# Minibinder design against a Myotis TNFR-Cys domain-containing protein

Target sequence (possibly one domain of the protein): SLQLTLSTSSNLSSEPSAANRSPGSRCGRGEYWSGRRCCQLCPAGHYVEEPCSSPHTRSKCEACDTGTYTGHANRRRSCLPCTTCREDQEMVSDCTPTQDRRCQCKTGEFYCDSESCLEGCHRCTRCPEGKVVLQTCNATADTLC

Starting binder: NELQEEFEKERRRGRMSRRFRRKLERELEKEFKEKYKDQLEDFLKDDFDDEEYRRLNREERRNFVRRRRSEYFGEFEKRYPELWRFYRKYR

Predicted starting complex, target first:
Amino acid sequence: SLQLTLSTSSNLSSEPSAANRSPGSRCGRGEYWSGRRCCQLCPAGHYVEEPCSSPHTRSKCEACDTGTYTGHANRRRSCLPCTTCREDQEMVSDCTPTQDRRCQCKTGEFYCDSESCLEGCHRCTRCPEGKVVLQTCNATADTLC
Amino acid sequence: NELQEEFEKERRRGRMSRRFRRKLERELEKEFKEKYKDQLEDFLKDDFDDEEYRRLNREERRNFVRRRRSEYFGEFEKRYPELWRFYRKYR
Repeated sequence: SLQLTLSTSSNLSSEPSAANRSPGSRCGRGEYWSGRRCCQLCPAGHYVEEPCSSPHTRSKCEACDTGTYTGHANRRRSCLPCTTCREDQEMVSDCTPTQDRRCQCKTGEFYCDSESCLEGCHRCTRCPEGKVVLQTCNATADTLC
Repeated sequence: NELQEEFEKERRRGRMSRRFRRKLERELEKEFKEKYKDQLEDFLKDDFDDEEYRRLNREERRNFVRRRRSEYFGEFEKRYPELWRFYRKYR
């Protein structure tokens, strides 16, 4: 299916070269290797505008622009774009500088009962004549007749 | 446009060939990777020594890809509604 061939996360490997750092030059918790030195990460809601100029110091952090976010301490050179909900989905919570937008299937019209409905939500079943609704359709479960 | 012509041939046949489906999926993956090239490359940098941050980076990468693919399929449906409906019918 399209989901299997577009599985870019697990197959997106570029072989990172062995660092040209000596074995004893590892960065600590809350740091990253900038290519020149260990720098402190920027906090959630910010990105690295410029790496630090001295080892183990703060990078120049800039706040995320509207429509973008970072969810934890990071070394990104730009914030990630907020998710846009599909037409078969509704918003659960809006995007903030620290948290991506979350979406779910439109309650009462669509559902997704698996981990992966990337190609679209399933349309809720309507019970046939002569059967009663035992459980109404919600975002994660079809109608039960 | 080229994909549109091949789609018309497939529609006239009344089913989707494996060759066409593979070509469609390759083109979509190529477009996706190009659109998010910078973010994907950034996720792949090996610049954390702390294992907790490596794990967080991998998890965020997985979530990013999943969300972008979900959004991308929605945009594809808007651009090519007949092709999308045909693809879903024969997937």

## The site

In the starting model, binder helix 2 lies against the target's N-terminal segment and its Arg75, Arg76 and Leu80. The following loop reaches target Arg21, Arg26 and Trp33, helix 3 runs past target Leu80, Thr84 and Asp100, and helix 4 meets target Glu119. All structures, and all judgments of whether a mutation strengthens, weakens or preserves binding, come from computation rather than measurement.

Each round mutates the best design so far, initially the starting binder, and mutations carry forward only where stated.

## Helix 3, the C-terminal end and helix 2

Round 1 combines p.Asp49Glu and p.Arg91Met, and the variant is expected to be a much weaker binder. Binder Asp49 forms salt bridges with target Arg21 and Arg26 and hydrogen-bonds to the target's Cys27 backbone, while binder Arg91 pairs with target Glu119. The variant cannot be placed reliably. Either the longer acid or the lost positive charge could be responsible.

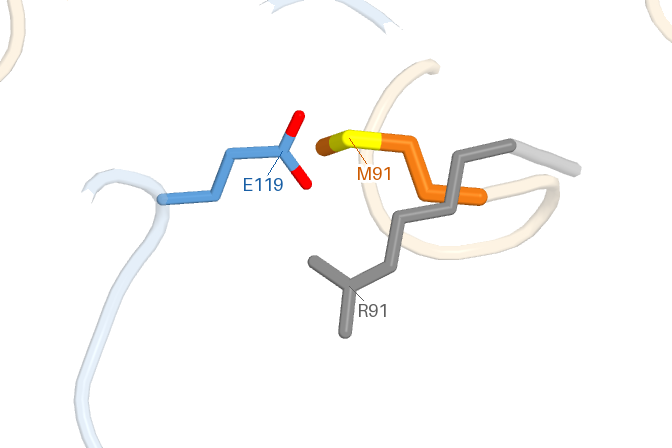
The p.Arg91Met mutation is overlaid on the earlier pose beside target Glu119, with the old side chain gray, the new one orange and the target blue. These views use one predicted model apiece and draw its polar contacts as dashes; only those that persist from model to model count as bonds in the text.

In round 2, p.Val65Lys with p.Phe73Tyr is strongly disfavored by the calculation. Binder Phe73 rests against target Leu2, Leu118 and Glu119, whereas tyrosine keeps only Leu118. The binder shifts, losing helix 2 contacts with target Arg75 and Arg76. A hydroxyl may suit the leucines poorly, but position 65 could also matter, although neither residue there steadily touches the target.

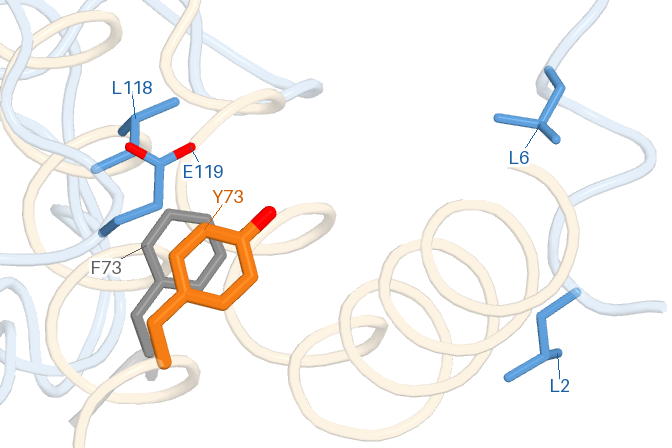
The p.Phe73Tyr mutation is shown with target Leu2, Leu6, Leu118 and Glu119.

Round 3, p.Gln39Val with p.Arg67His, leaves predicted binding about the same. Binder position 39 only grazes the target in either form. At binder position 67, a salt bridge to target Asp100 gives way to a hydrogen bond with target Thr83, which may compensate.

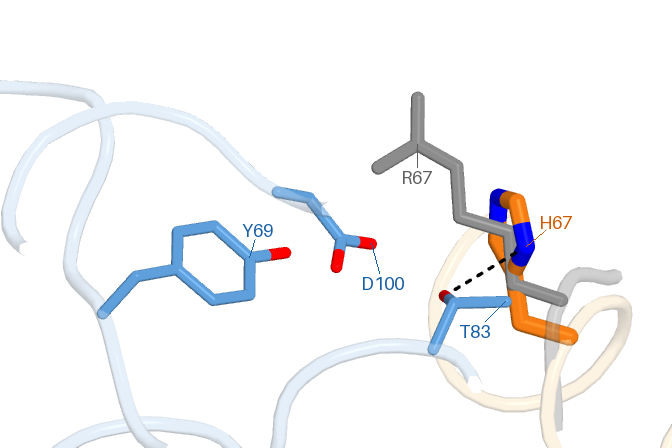
Target Tyr69, Thr83 and Asp100 appear around p.Arg67His.

With p.Val65Asp and p.Trp84Tyr, the round 4 design is predicted to bind far more weakly. Binder Trp84 lies against target Glu119, while binder Val65 has no lasting target contact. No dependable model of the new complex emerges, and the effects of the smaller ring and the added charge cannot be separated.

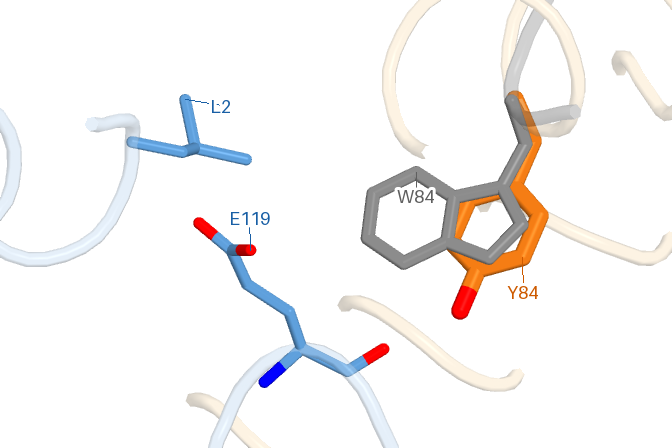
The p.Trp84Tyr mutation is overlaid on the earlier pose near target Leu2 and Glu119.

Round 5 makes p.Ser70Ala, and the calculation has no clear preference. The binder loses its hydrogen bond to target Arg86, while binder Glu25 gains contact with target Leu4 and binder Arg68 pairs with target Asp100. The serine hydroxyl appears dispensable.

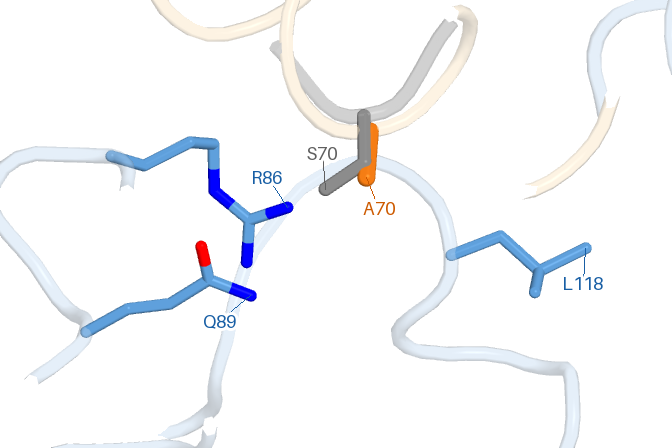
The p.Ser70Ala mutation is shown with target Arg86, Gln89 and Leu118.

Round 6 pairs p.Glu29Ala with p.Phe43His and is heavily disfavored by the calculation. In helix 2, binder Glu29 contacts target Leu6, and binder Phe43 sits against target Arg76 and Leu80. The variant has no reliable placement. Polar histidine may cover the leucine less well, though shortening Glu29 could contribute too.

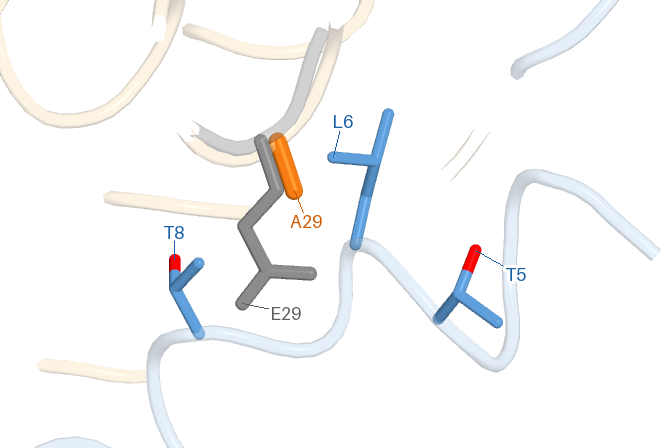
The p.Glu29Ala mutation is overlaid on the earlier pose near target Thr5, Leu6 and Thr8.

## The acidic loop and its flanking helices

In round 7, p.Phe48Asp is predicted to bind about equally well. Binder Phe48 nestles among target Tyr32, Leu41 and Arg75; aspartate instead forms a salt bridge with that arginine. Binder Asp47 lets go of target Trp33, but binder Asp50 and Tyr53 gain contacts, so the loop seems to trade one set of interactions for another.

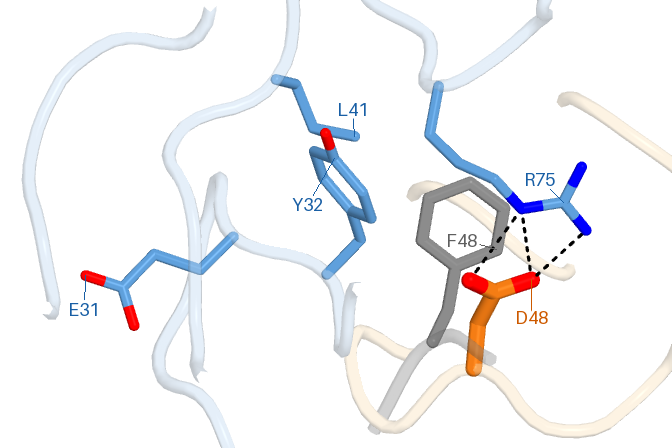
Target Glu31, Tyr32, Leu41 and Arg75 appear around p.Phe48Asp.

Round 8 brings p.Glu25Asp and p.Leu44Asn, with little change in expected binding. Binder Glu25 only brushes target Ser1 and Leu2, and binder Leu44 leans on target Leu12. Neither replacement holds a steady contact, suggesting that these interactions add little.

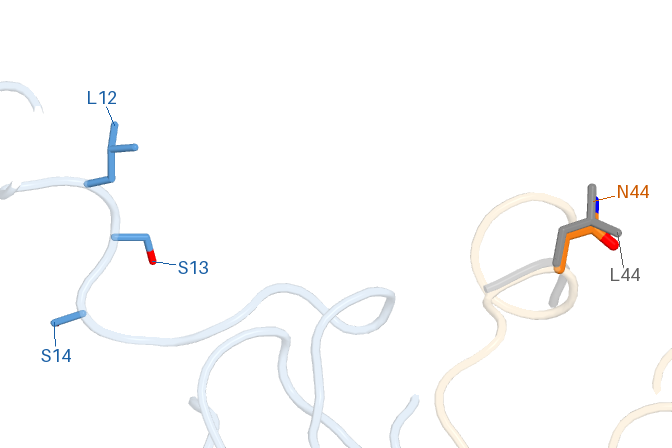
The p.Leu44Asn mutation is shown with target Leu12, Ser13 and Ser14.

The round 9 variant, p.Asp47Asn, is expected to be a weaker binder. Binder Asp47 forms a salt bridge with target Arg75 and a backbone-to-backbone hydrogen bond with target Trp33. With asparagine the binder sits differently, and the residue makes only a backbone hydrogen bond to target Arg75. Since the two side chains are similar in size, the charge probably helps position the loop.

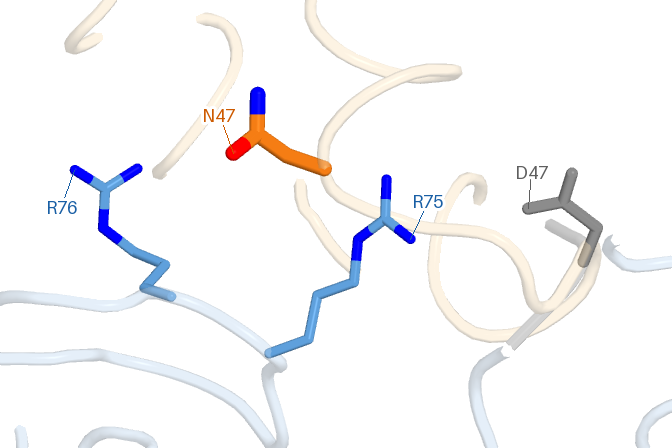
The p.Asp47Asn mutation appears with target Arg75 and Arg76, the old binder overlaid on the new pose.

Round 10 introduces p.Phe64Tyr, which is predicted to bind much more weakly. Binder Phe64, in helix 3, presses against target Leu80, and the variant yields no trustworthy complex. Only a hydroxyl is added, so the likely cost is burying a polar group in a hydrophobic contact.

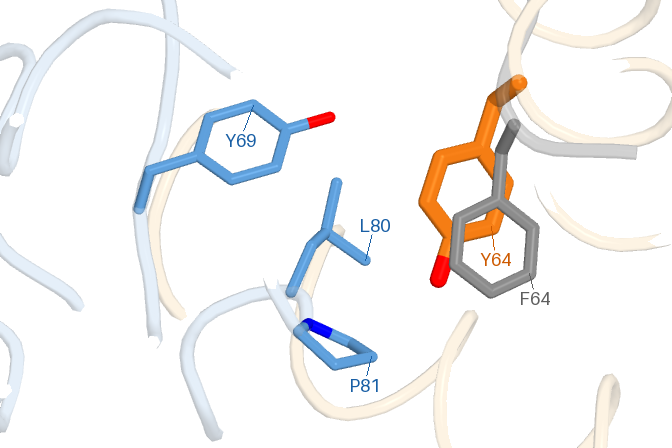
The p.Phe64Tyr mutation is overlaid on the earlier pose near target Tyr69, Leu80 and Pro81.

In round 11, p.Val65Arg alone is strongly disfavored by the calculation. The binder adopts a different pose, yet neither side chain steadily touches the target, so direct contacts do not explain the result. All three charged replacements here occur in designs that fare far worse, which may mean that valine supports the binder's own fold. Only this round isolates the position.

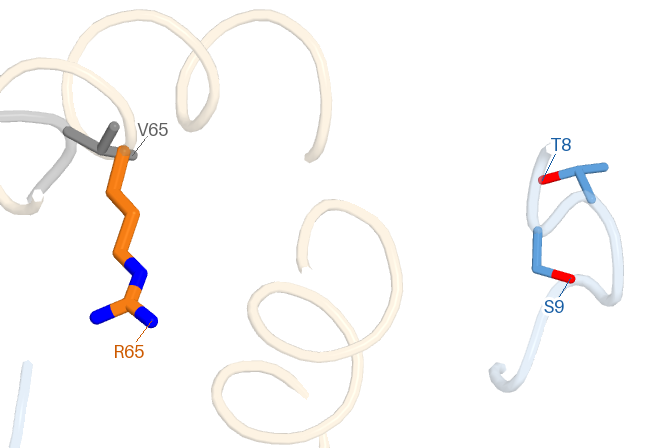
The p.Val65Arg mutation is shown with target Thr8 and Ser9.

Round 12 joins p.Glu29Gln to p.Asp46His, and a far weaker binder is expected. Binder position 29 loosens its contact with target Leu6, binder position 46 loses target Pro16, and the pose shifts. Each mutation removes a negative charge from a binder facing an arginine-rich site, but neither can be blamed individually.

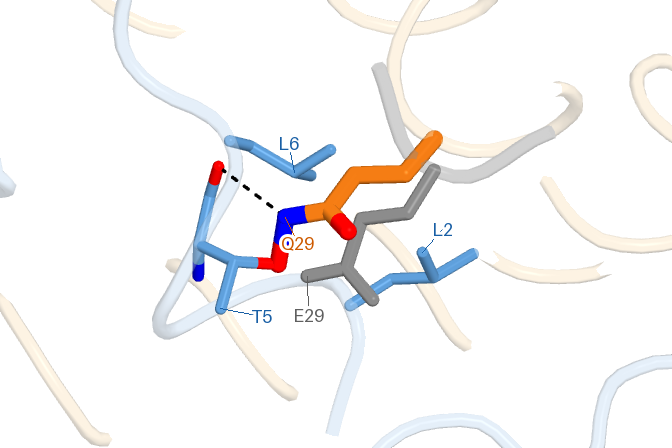
The p.Glu29Gln mutation appears with target Leu2, Thr5 and Leu6, the old binder overlaid on the new pose.

## Along the target loop from Tyr69 to Arg86

With p.Asp42Glu and p.Arg61Met, the round 13 design is predicted to bind more tightly. Binder Asp42 forms salt bridges with target Arg75 and Arg76. Glutamate gives up the first but keeps the second, lies along target Arg76 and hydrogen-bonds to the target's Arg77 backbone, plausibly through its extra reach. Binder Gln39 gains a backbone hydrogen bond to target Arg76. Binder Met61 has no steady target contact, where arginine skimmed target Ser9, but it could help indirectly. Both mutations carry forward.

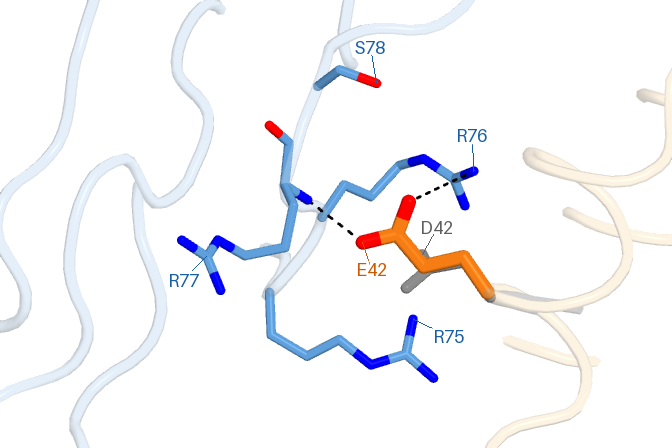
Target Arg75, Arg76, Arg77 and Ser78 appear around p.Asp42Glu.

Round 14 adds p.Arg68Lys, which is favored by the calculation. In the best design so far, binder Arg68 bonds to the target's Pro81 backbone, Thr83 and Asp100. Lysine instead rests on target Pro81 and hydrogen-bonds to the backbones of target Pro81 and Cys82; its compact amino group may fit those carbonyls better. Binder Arg67 also gains a hydrogen bond to target Tyr69, and binder Tyr87 one to the target's Leu2 backbone. This mutation is kept too.

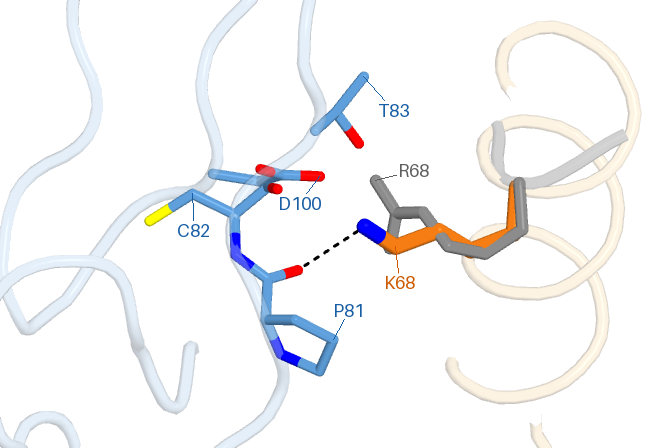
The p.Arg68Lys mutation is shown with target Pro81, Cys82, Thr83 and Asp100.

Round 15, p.Glu60Tyr with p.Arg67Gln, is predicted to bind more weakly. Binder Glu60 hydrogen-bonds to target His72, whereas tyrosine spreads over target Tyr69, His72 and Leu80 and bonds to the target's Gly71 backbone. Binder Gln67 loses the arginine's links to target Tyr69 and Asp100. Those losses may outweigh the new packing, but histidine is tolerated at 67 in round 3, so the bulky tyrosine could also be the cause.

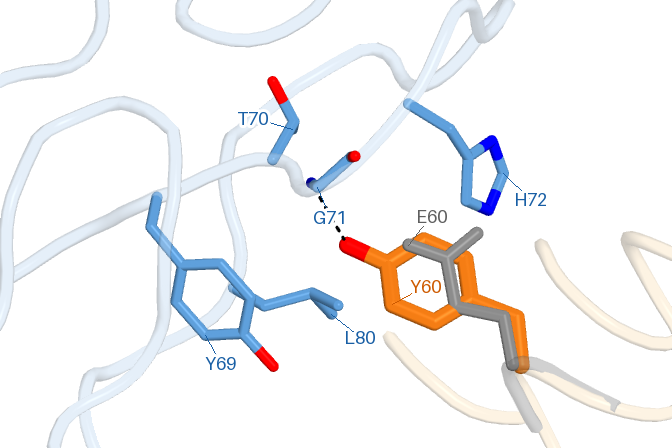
Target Tyr69, Gly71, His72 and Leu80 appear around p.Glu60Tyr.

In round 16, p.Leu44Gln and p.Asn57Asp leave computed binding essentially unchanged. Two glancing contacts become firmer: binder Gln44 settles against target Leu12, and binder Asp57 pairs with target Arg75. Losses elsewhere, including binder Leu56 against target His72, may cancel the gain.

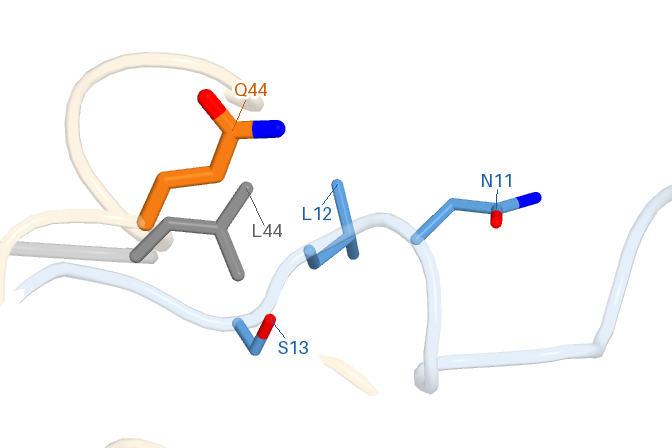
The p.Leu44Gln mutation is shown with target Asn11, Leu12 and Ser13.

Round 17 combines p.Gln39His with p.Leu44Gln, and a comparable binder is expected. Binder His39 retains the glutamine's backbone hydrogen bond to target Arg76 and its packing against target Leu80 and Pro81. A further hydrogen bond to that arginine brings no evident benefit, and binder position 44 goes from marginal contact to none that persists.

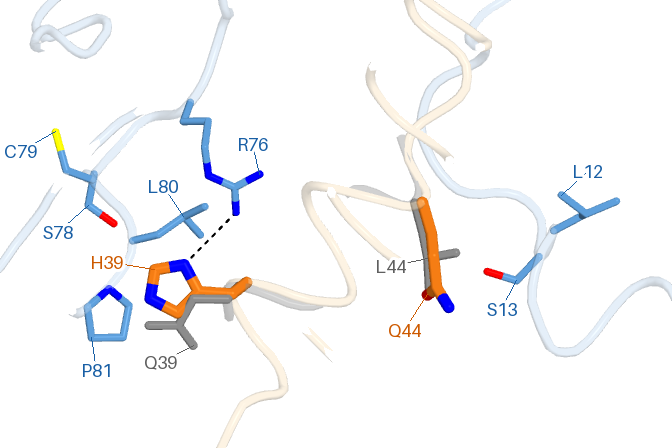
The p.Gln39His and p.Leu44Gln mutations appear with target Leu12, Ser13, Arg76, Leu80 and Pro81.

For round 18, p.Gln39Phe with p.Lys45Leu is neither favored nor disfavored by the calculation. Binder Phe39 preserves the same backbone bond and packing as glutamine, suggesting that side-chain identity matters little there. Binder Leu45 touches target Glu15, where lysine only brushed target Arg75.

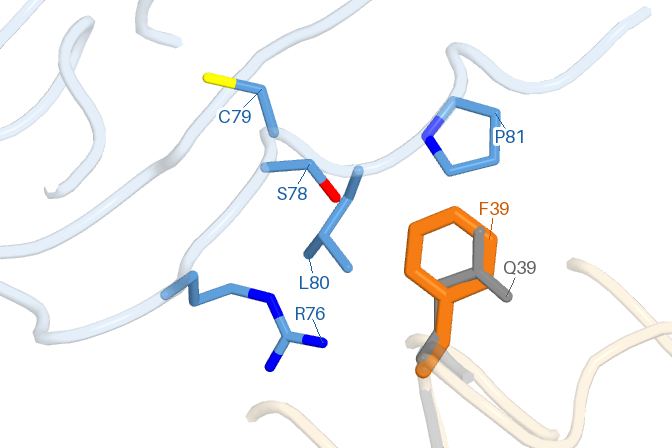
Target Arg76, Leu80 and Pro81 appear around p.Gln39Phe.

Round 19 makes p.Glu71Leu, and the variant is expected to be a weaker binder. Binder Glu71 lies against target Thr84 and hydrogen-bonds to its backbone. A leucine side chain cannot make that bond and scarcely reaches target Thr84 and Arg86, so this spot seems to need a polar partner.

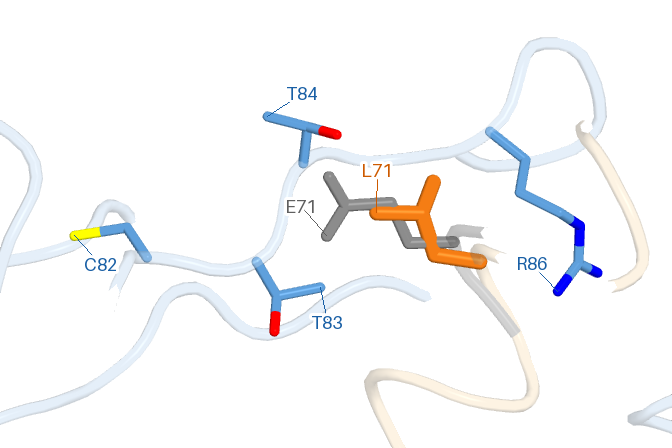
The p.Glu71Leu mutation is shown with target Cys82, Thr83, Thr84 and Arg86.

## The whole interface

The best design overall comes from round 14. It carries p.Asp42Glu, p.Arg61Met and p.Arg68Lys and is predicted to bind more tightly than the starting binder.

Final sequence: NELQEEFEKERRRGRMSRRFRRKLERELEKEFKEKYKDQLEEFLKDDFDDEEYRRLNREEMRNFVRRKRSEYFGEFEKRYPELWRFYRKYR

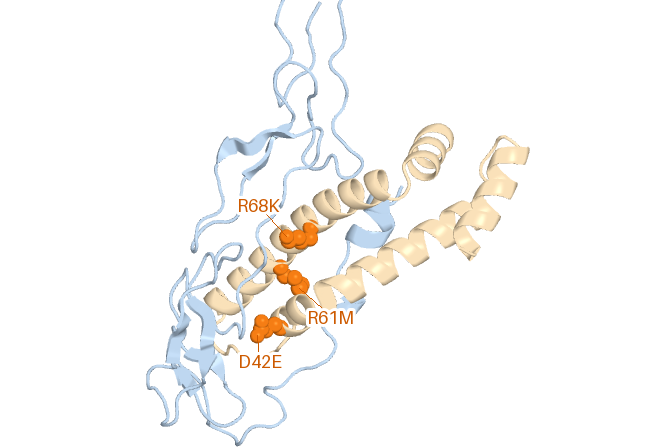
The final complex has the target in pale blue and the binder in pale orange, with side chains that differ from the start as orange spheres.

The predictions favor a binder that meets the target's arginines with acids and its exposed loop backbone with hydrogen-bonding side chains. On the binder, that means Asp47 facing target Arg75, Lys68 at target Pro81 and Cys82, and Glu71 at target Thr84. Binder Glu42, beside target Arg76 and Arg77, is favored together with Met61. The predictions also favor keeping binder Phe64 against target Leu80, and binder Val65 despite its lack of steady target contact.

Binder Glu29, Phe43, Asp46, Asp49, Phe73, Trp84 and Arg91 are worth retaining, though the evidence comes only from paired mutations. Binder positions 39, 44, 48 and 70 tolerate the replacements tried, and extra contacts alone do not ensure tighter predicted binding. The clearest things to avoid are a hydroxyl on the ring at 64, a charge at 65, a neutral amide at 47 and a hydrophobic side chain at 71.